Interviewer: The target is a NADAR family protein from a Myxococcales bacterium: MTLEPEGPLFTEEVVLMFHSRSADSPPGHGAGEQIPAALEPAYAPLATIPHWRRLLSNFADAPFALDGLRWRSVEHCFQATKFRGVDPAYYRSFALDSGSELSQVLGPPVKSAGGRRARPLDGAARAAWEQLKHDVAERAIEAKFTAHALHRQALLATRLAKLTHKPARARHVIVELGLMRVRARLRAAER

The starting minibinder is: MSLFDIFNVTDKEKKLLKELYKEYEKNGKLSKESKKKVKSTPDPDIFYMMLEAHLDKKGIEFKEE

Co-folded model of the target and the binder:
């Protein structure tokens, strides 16, 4: 039997925003957030989780297994997978299994290690990656939240809030559709 | 393979990075002069990224901006 999410993926009424270094302000009080007053009690459980916004980030230190390797963060798995077919040794260097310095660092260095300065993708490989990247991210996100009860508790406590992310240098907010799809599946699986 | 190798860090960049590491470890921040030096390089972002990685290994929180 396949568990399918029912109802909307998110509501526009409640907006939460996170990044890897978010302050631990009350839910709804962070930059770019909103919780209507009538709905604030529903989010009180989220406030009991220290730095819950950081737990949602792909940069979070939340090791998990996927594709036969162990990854310290979603970002490691995401960036590594760009190279799985074209540079398998570099792909594996992102994994904890390698013992490499790259596998041990967190945050921006991991993202940059998948970028043009470190290892450019040729046109065909880049095009292939653009077709796969959302599915790769979503699989890694699901593995992370499946493996870590505290992180999963934080994600589920966001209920149906619209989850957003604003990278430090970006001008635009990113709507985290993949994260919210994972939220829906994990909620369904919990009973 | 080191992060310097992964990012093809040049000798000039490495020299500046080592200065930034010492400054931040001593003062908990970068001076305006150091930030201006970084801004004038061809790739300012690599310095902040490498600095954060270095500080993480040392257990020092990076608080720039």
């Amino acid at each position: 039997m396949t568990l399918e999410p029912e109802g909307p993926l998110f509501t526009e009424e409640v907006v939460l925003m996170f990044h890897s270094r978010s302050a631990d302000s009350p839910p709804g009080h962070g930059a770019g957030e909103q919780i209507p007053a009538a709905l604030e009690p529903a989010y009180a459980p989220l406030a009991t989780i220290p730095h819950w916004r950081r737990l949602l980030s792909n940069f979070a230190d939340a090791p998990f297994a996927l594709d036969g390797l162990r990854w310290r963060s979603v970002e490691h798995c995401f960036q590594a997978t760009k190279f799985r077919g074209v540079d398998p040794a570099y792909y594996r260097s992102f994994a904890l299994d390698s013992g490499s310095e790259l596998s041990q660092v967190l945050g921006p260095p991991v993202k940059s290690a998948g970028g043009r300065r470190a290892r450019p993708l040729d046109g065909a490989a880049r095009a292939a990656w653009e077709q796969l990247k959302h599915d790769v991210a979503e699989r890694a996100i699901e593995a992370k939240f499946t493996a870590h009860a505290l992180h999963r508790q934080a994600l589920l406590a966001t209920r149906l809030a619209k989850l957003t992310h604003k990278p430090a240098r970006a001008r635009h907010v990113i709507v985290e559709l993949g994260l919210m799809r994972v939220r829906a599946r994990l909620r369904a699986a919990e009973r | 393979m080191s992060l310097f190798d992964i990012f093809n860090v040049t000798d000039k960049e490495k020299k500046l990075l080592k200065e930034l590491y010492k400054e931040y470890e001593k003062n908990g921040k970068l001076s305006k002069e150091s930030k201006k030096k970084v801004k004038s390089t061809p790739d300012p972002d690599i310095f902040y990224m490498m600095l954060e990685a270095h500080l993480d290994k040392k257990g020092i929180e990076f608080k720039e901006e």

Designer: All structures and binding effects discussed here are computed, not measured.

Interviewer: What happens when the binder takes Ser2 to Arg and Ile46 to Glu?

Designer: That is a large predicted loss, so the starting design remains the template, our best so far. Ser2 only grazes the target's Glu101, while Ile46, in the binder's fourth helix, rests against the target's Arg117. Glutamate might seem a natural partner for arginine, but the variant has no reliable modelled pose, and neither replacement can be singled out.

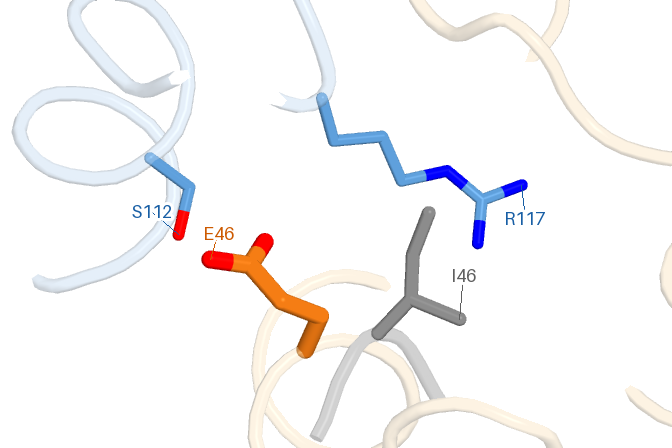
Ile46 to Glu, overlaid on the template's pose near the target's Ser112 and Arg117, with the old side chain gray, the new one orange and target residues blue. In every panel, a dashed line is a polar contact in that particular model; the text follows the consensus of the predictions, so the two can differ.

Interviewer: And Ile46 to Met with Asp56 to Ala?

Designer: Predicted affinity is about the same, and the template stays. Methionine takes over the nonpolar contact with the target's Arg117. Asp56, also in the fourth helix, hardly reaches the target's Leu106, so alanine probably gives up little by making no lasting contact.

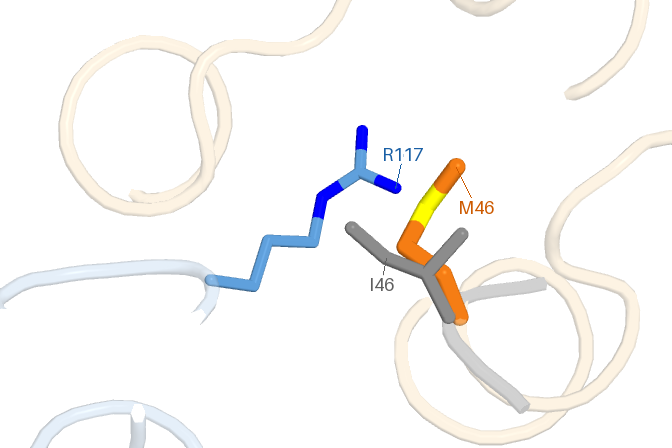
Ile46 to Met beside the target's Arg117.

Interviewer: What about Ile6 to Tyr, Asp45 to Leu and Met49 to Gln?

Designer: They are expected to reduce affinity sharply. In the template, Ile6 in the first helix sits against the target's Tyr90, Leu102 and Ala113. In the fourth helix, Asp45 forms a salt bridge with the target's Arg169, and Met49 covers its Pro108, Pro109 and Ser112. The variant has no dependable pose to show which change matters most.

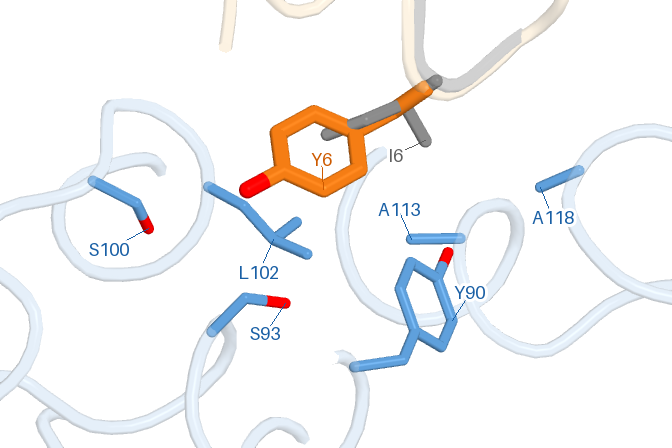
Ile6 to Tyr among target residues including Tyr90, Leu102 and Ala113.

Interviewer: Suppose we take Met1 to Gln and Met49 to Glu.

Designer: The variant is a poorer predicted binder. Position 1 skims the target's Glu101 either way. Glu49 still meets both target prolines and now hydrogen bonds to Ser112, but that bond may not repay the cost of putting a charge against nonpolar rings.

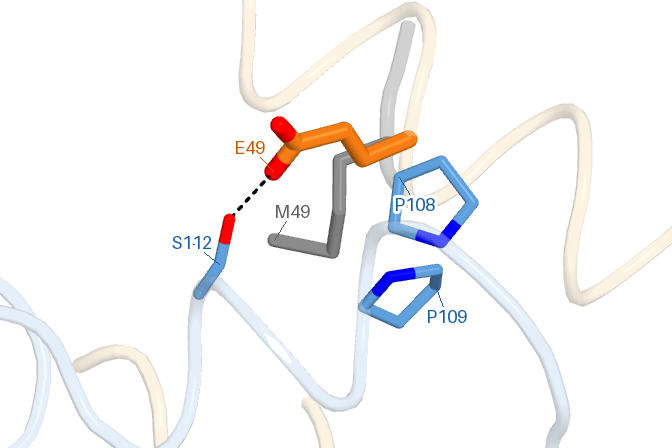
Met49 to Glu by the target's Pro108, Pro109 and Ser112.

Interviewer: How does Glu52 to Asp fare alone?

Designer: Predicted affinity is essentially unchanged, so the template keeps Glu52. Both acids reach from the fourth helix to form a salt bridge with Arg21 in a target loop, which suggests this position tolerates the shorter chain.

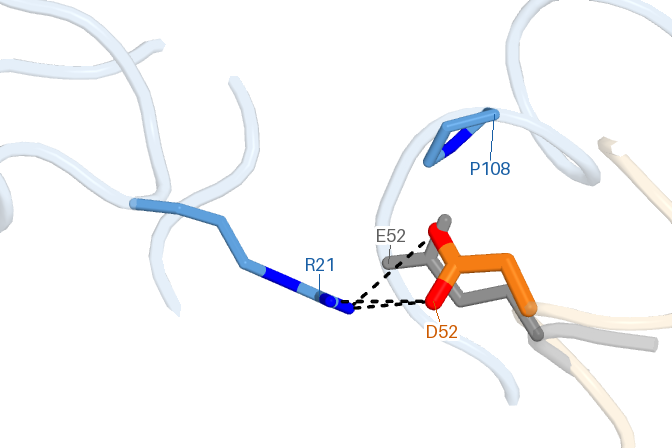
Glu52 to Asp near the target's Arg21 and Pro108.

Interviewer: What follows from Ser2 to Asn, Ala53 to Gly and Asp56 to Gln?

Designer: A large predicted gain, and all three enter the template. Position 2 still just brushes the target's Glu101, and position 53 its Val105 and Pro109. The longer, neutral Gln56, however, lies against the target's Leu106 and hydrogen bonds to its backbone. The binder's Glu64 also gains a salt bridge with the target's Arg21, while Ile6 loses touch with Tyr90. Gln56 is a plausible contributor, though its effect isn't isolated.

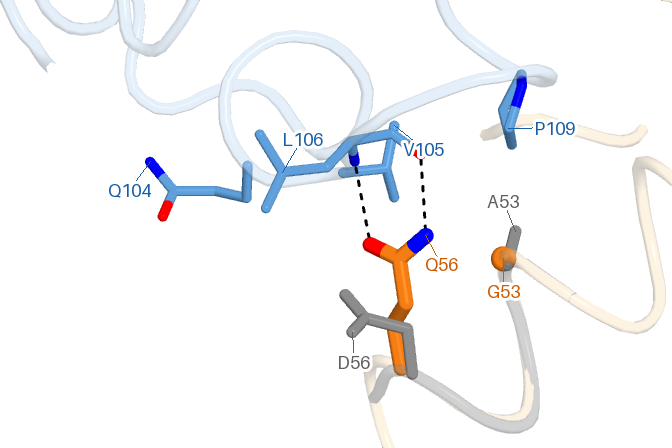
Asp56 to Gln and Ala53 to Gly near the target's Val105, Leu106 and Pro109.

Interviewer: What does Lys57 to Leu do?

Designer: It is expected to enhance affinity, and Leu57 joins the template. Lysine, in the fourth helix, contacts the target's Glu101 and forms a salt bridge with it. Leucine gives up the bridge but nestles against both Glu101 and Val105. The binder's Gln56 now reaches Val105 too, and Ile6 regains the target's Tyr90. Covering nonpolar surface seems worth more here than pairing charges.

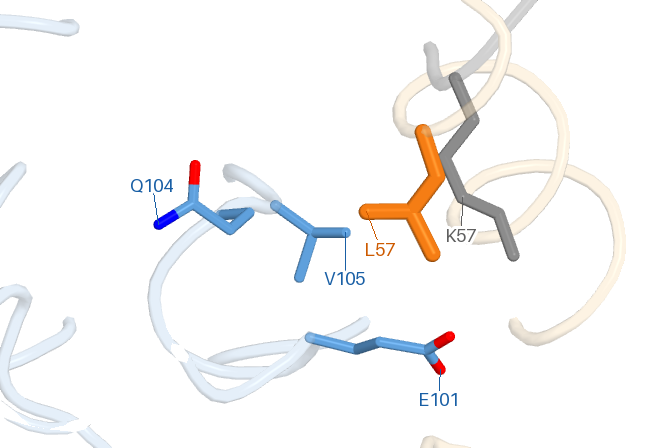
Lys57 to Leu beside the target's Glu101, Gln104 and Val105.

Interviewer: And Ile6 to Val together with Ile46 to Phe?

Designer: Predicted affinity is higher, so both are carried forward. The smaller Val6 keeps the target's Tyr90 and Leu102 and adds Ala113, perhaps fitting more easily. Phe46 rests on the target's Arg117 as isoleucine does, and aromatic rings often suit arginine. The gain belongs to the pair, and comes although the binder's Asn8 loses a backbone hydrogen bond to Arg117 and Asp43 loses its salt bridge there.

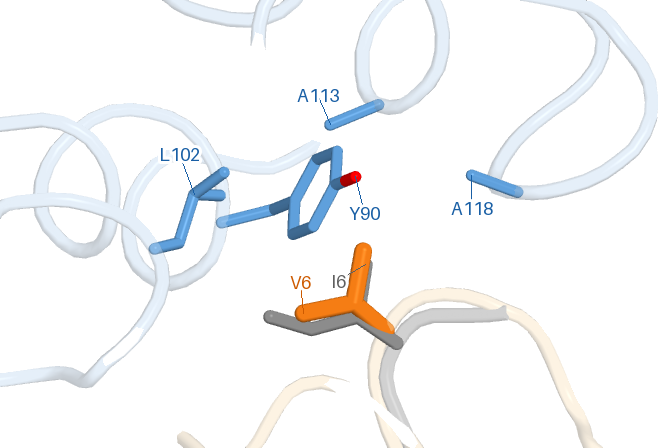
Ile6 to Val among the target's Tyr90, Leu102, Ala113 and Ala118.

Interviewer: What about Asn2 to Ser and Glu64 to Asp?

Designer: There is no clear predicted change, and the template stands. Asn2 by now leans on the target's Glu101, which serine scarcely meets. Asp64, in the binder's tail, loses the packing and salt bridge that glutamate makes with the target's Arg21. These contacts appear dispensable.

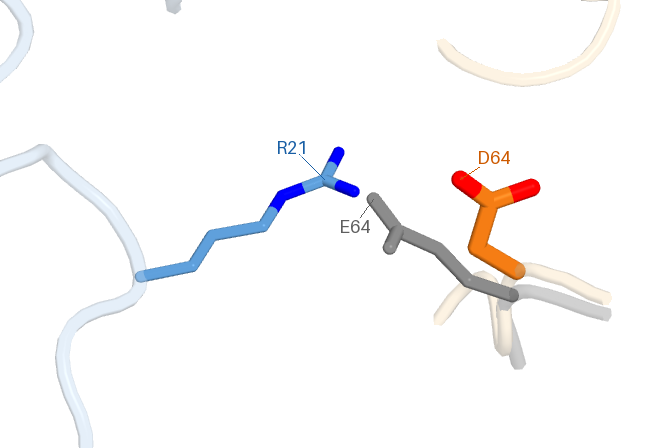
Glu64 to Asp near the target's Arg21.

Interviewer: How about Phe7 to Leu with Glu13 to Gln?

Designer: That gives a predicted loss. Phe7, in the first helix, spans the target's Ser112, Ala113 and Ala118, and its backbone hydrogen bonds to Arg117. Leucine keeps only Ser112 and Ala113. In the second helix, neutral Gln13 cannot sustain glutamate's salt bridge with Arg117. Both replacements loosen contact with the same target loop, so either could be responsible.

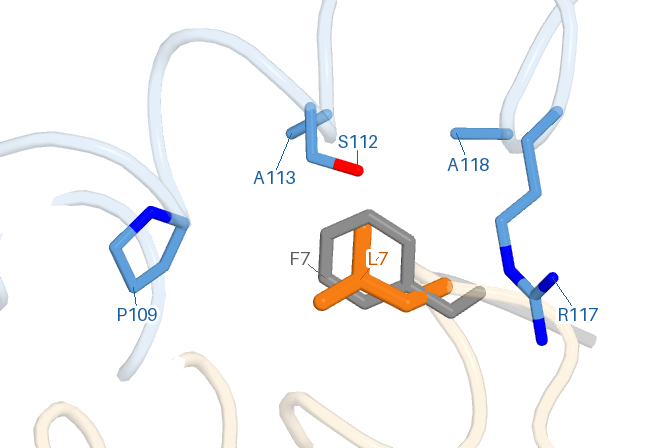
Phe7 to Leu near the target's Ser112, Ala113, Arg117 and Ala118.

Interviewer: Take Val6 to Lys, Gln56 to Asp and Leu57 to Lys.

Designer: Predicted affinity is far lower, and no trustworthy pose emerges. Lys6 brings a charge to the position facing the target's Tyr90, Leu102 and Ala113, which is likely costly. The other replacements remove the side chains covering the target's Val105 and undo changes from earlier predicted gains, so the blame may be shared.

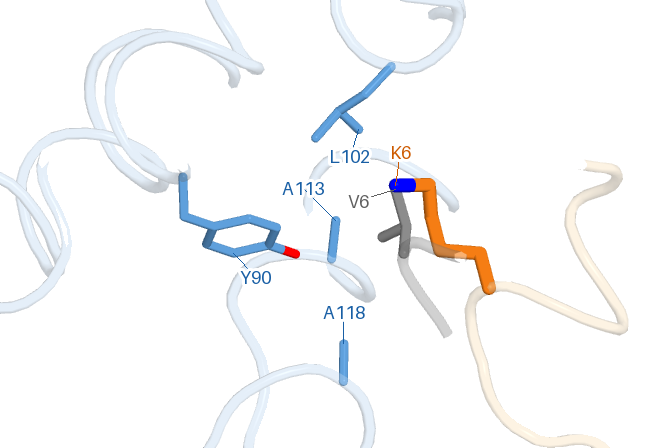
Val6 to Lys among the target's Tyr90, Leu102, Ala113 and Ala118.

Interviewer: And Asn2 to Ser, Phe7 to Tyr and Gln56 to Asp?

Designer: Together they are expected to reduce affinity. Tyr7 retains phenylalanine's contacts and adds packing and a hydrogen bond to the backbone of the target's Pro109. Asp56 keeps its hold on the target's Leu106, hydrogen bond included, but loses Val105. Ser2 slips from the target's Glu101, and Val6 from Tyr90. Thinner nonpolar coverage may outweigh the new bond, but tyrosine can't be judged separately.

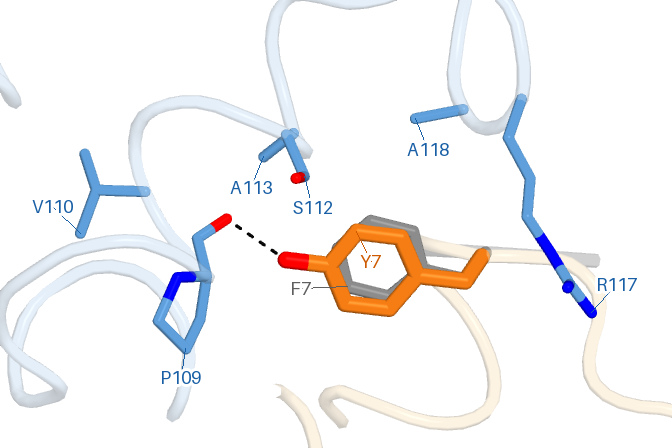
Phe7 to Tyr near the target's Pro109, Ser112, Ala113, Arg117 and Ala118.

Interviewer: What does Val6 to Gln do by itself?

Designer: It makes a much poorer predicted binder. Glutamine keeps the target's Leu102 but loses Tyr90 and Ala113. Its neighbors suffer too: Met1 leaves Tyr90, Asn2 leaves Glu101, and Phe7 loses its backbone bond to Arg117, though Asp43 regains its salt bridge. I infer that this spot needs a compact nonpolar side chain, which also fits the predicted losses in the tyrosine and lysine variants.

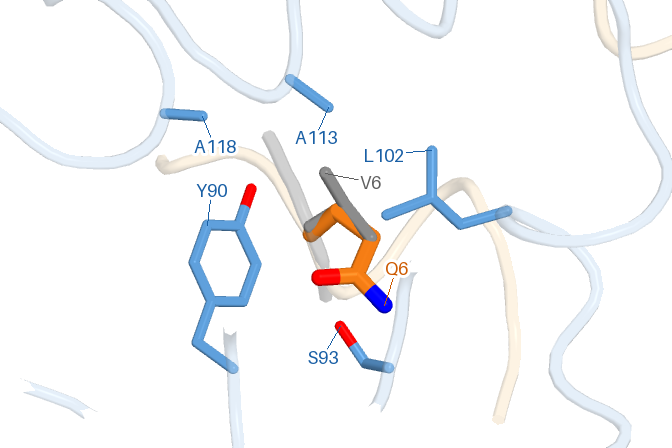
Val6 to Gln among target residues including Tyr90, Leu102 and Ala113.

Interviewer: And Met49 to Leu?

Designer: Predicted affinity holds about level, so Met49 stays. Leucine covers the same Pro108, Pro109 and Ser112 on the target helix, suggesting that either nonpolar chain serves. The binder's Glu64 loses its salt bridge with the target's Arg21, again at no evident cost.

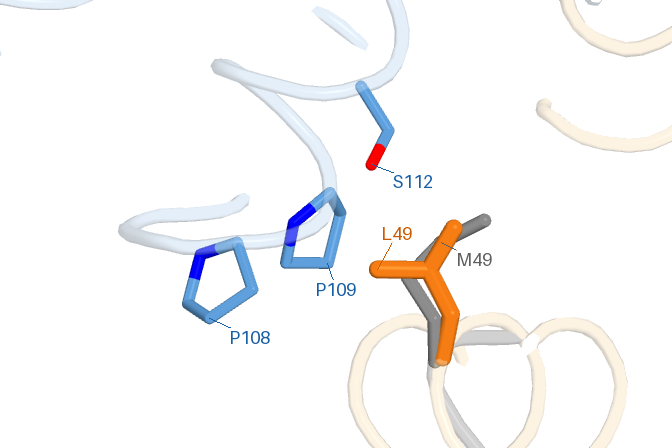
Met49 to Leu by the target's Pro108, Pro109 and Ser112.

Interviewer: What comes of Leu3 to Ser and Glu64 to Thr?

Designer: The predicted loss is large. Leu3, in the first helix, lies against the target's Glu101 and Val105 and makes a backbone hydrogen bond to Glu101. Serine is left with a glancing contact, and the binder's first two residues lose contacts as well, although Phe7 and Asn8 gain some with the target's Arg117. Thr64 still meets the target's Arg21, with a hydrogen bond replacing the salt bridge. Since that bridge seems dispensable, Ser3 is the likelier cause.

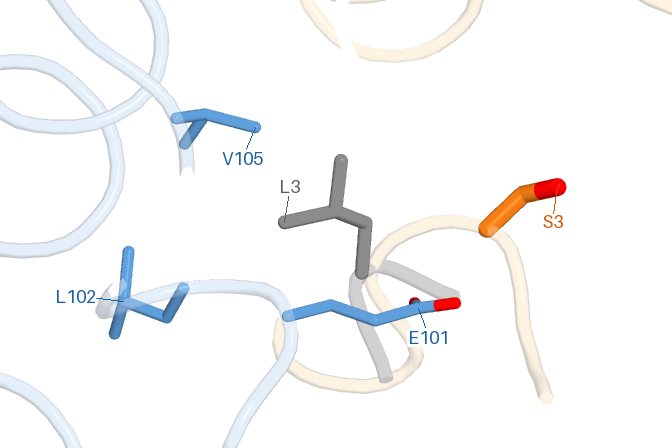
Leu3 to Ser beside the target's Glu101, Leu102 and Val105.

Interviewer: Consider Glu13 to Asp, Phe46 to Tyr and Gln56 to Val.

Designer: Predicted affinity is lower. The shorter Asp13 loses the salt bridge with the target's Arg117, while Tyr46 preserves the ring's contact there. Val56 still touches the target's Val105 and Leu106, but its side chain cannot hydrogen bond to the Leu106 backbone. Either missing polar contact could matter, as could the loosening of the binder's Leu3, Val6 and Phe7.

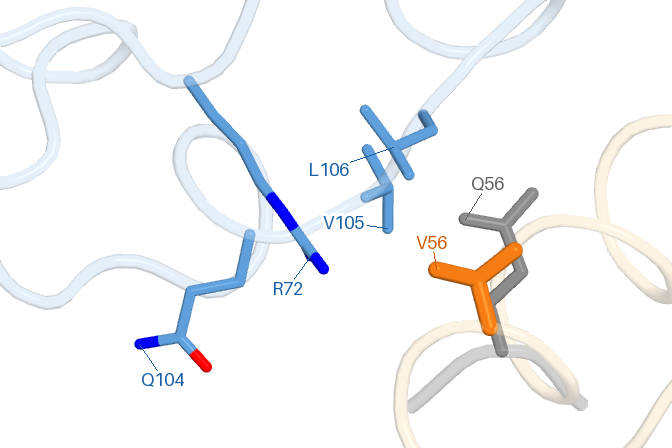
Gln56 to Val near target residues including Val105 and Leu106.

Interviewer: What about Asn8 to Leu, Val9 to Leu and Met49 to Gln?

Designer: They are expected to reduce affinity greatly. In the loop after the first helix, Asn8 hydrogen bonds to the backbone of the target's Arg117 and Ala118. Leucine packs against them instead, bonding to Arg117 only through its own backbone. Position 9 stays at the fringe of Arg117. Gln49 keeps the target's Pro108 and hydrogen bonds to Ser112, but loses Pro109. Every variant with a polar residue 49 shows a predicted loss, though each carries other replacements.

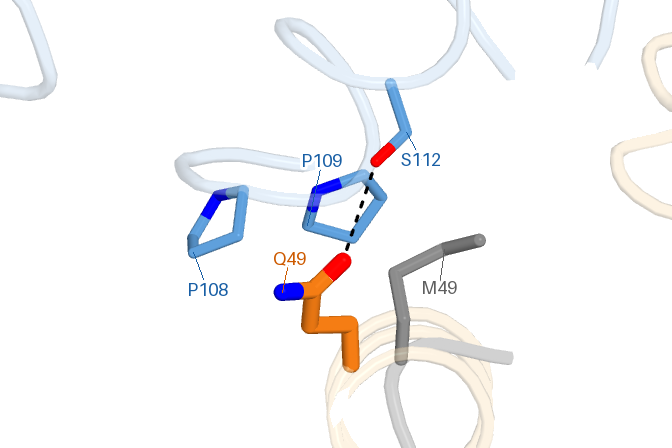
Met49 to Gln by the target's Pro108, Pro109 and Ser112.

Interviewer: Which design comes out best overall?

Designer: The template carrying Ser2 to Asn, Ile6 to Val, Ile46 to Phe, Ala53 to Gly, Asp56 to Gln and Lys57 to Leu. It is a far better predicted binder than the start, with a confidently modelled interface.

Its sequence is: MNLFDVFNVTDKEKKLLKELYKEYEKNGKLSKESKKKVKSTPDPDFFYMMLEGHLQLKGIEFKEE

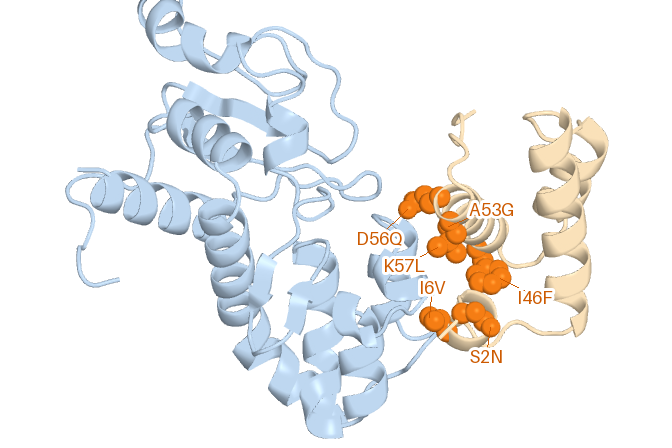
The final complex, with the target pale blue, the binder pale orange and side chains that differ from the start as orange spheres.

Interviewer: So what does this target want from a binder?

Designer: The predictions favor nonpolar coverage, supported by a few polar contacts. Binder position 6 does best with valine or isoleucine against the target's Tyr90, Leu102 and Ala113. Leucines at 3 and 57 cover the target's Glu101 and Val105, and methionine or leucine at 49 suits its Pro108 and Pro109.

With less certainty, since these changed only in combination, they favor Gln56 bonding to the backbone of the target's Leu106, and Phe7, Asn8, Glu13 and a nonpolar residue such as Phe46 around the target's Arg117 loop.

They argue against polar, charged or bulky side chains at 6, polar ones at 3 and 49, and trading away nonpolar packing for a hydrogen bond or salt bridge. The binder's acids at 52 and 64, near the target's Arg21, can be shortened with little predicted effect.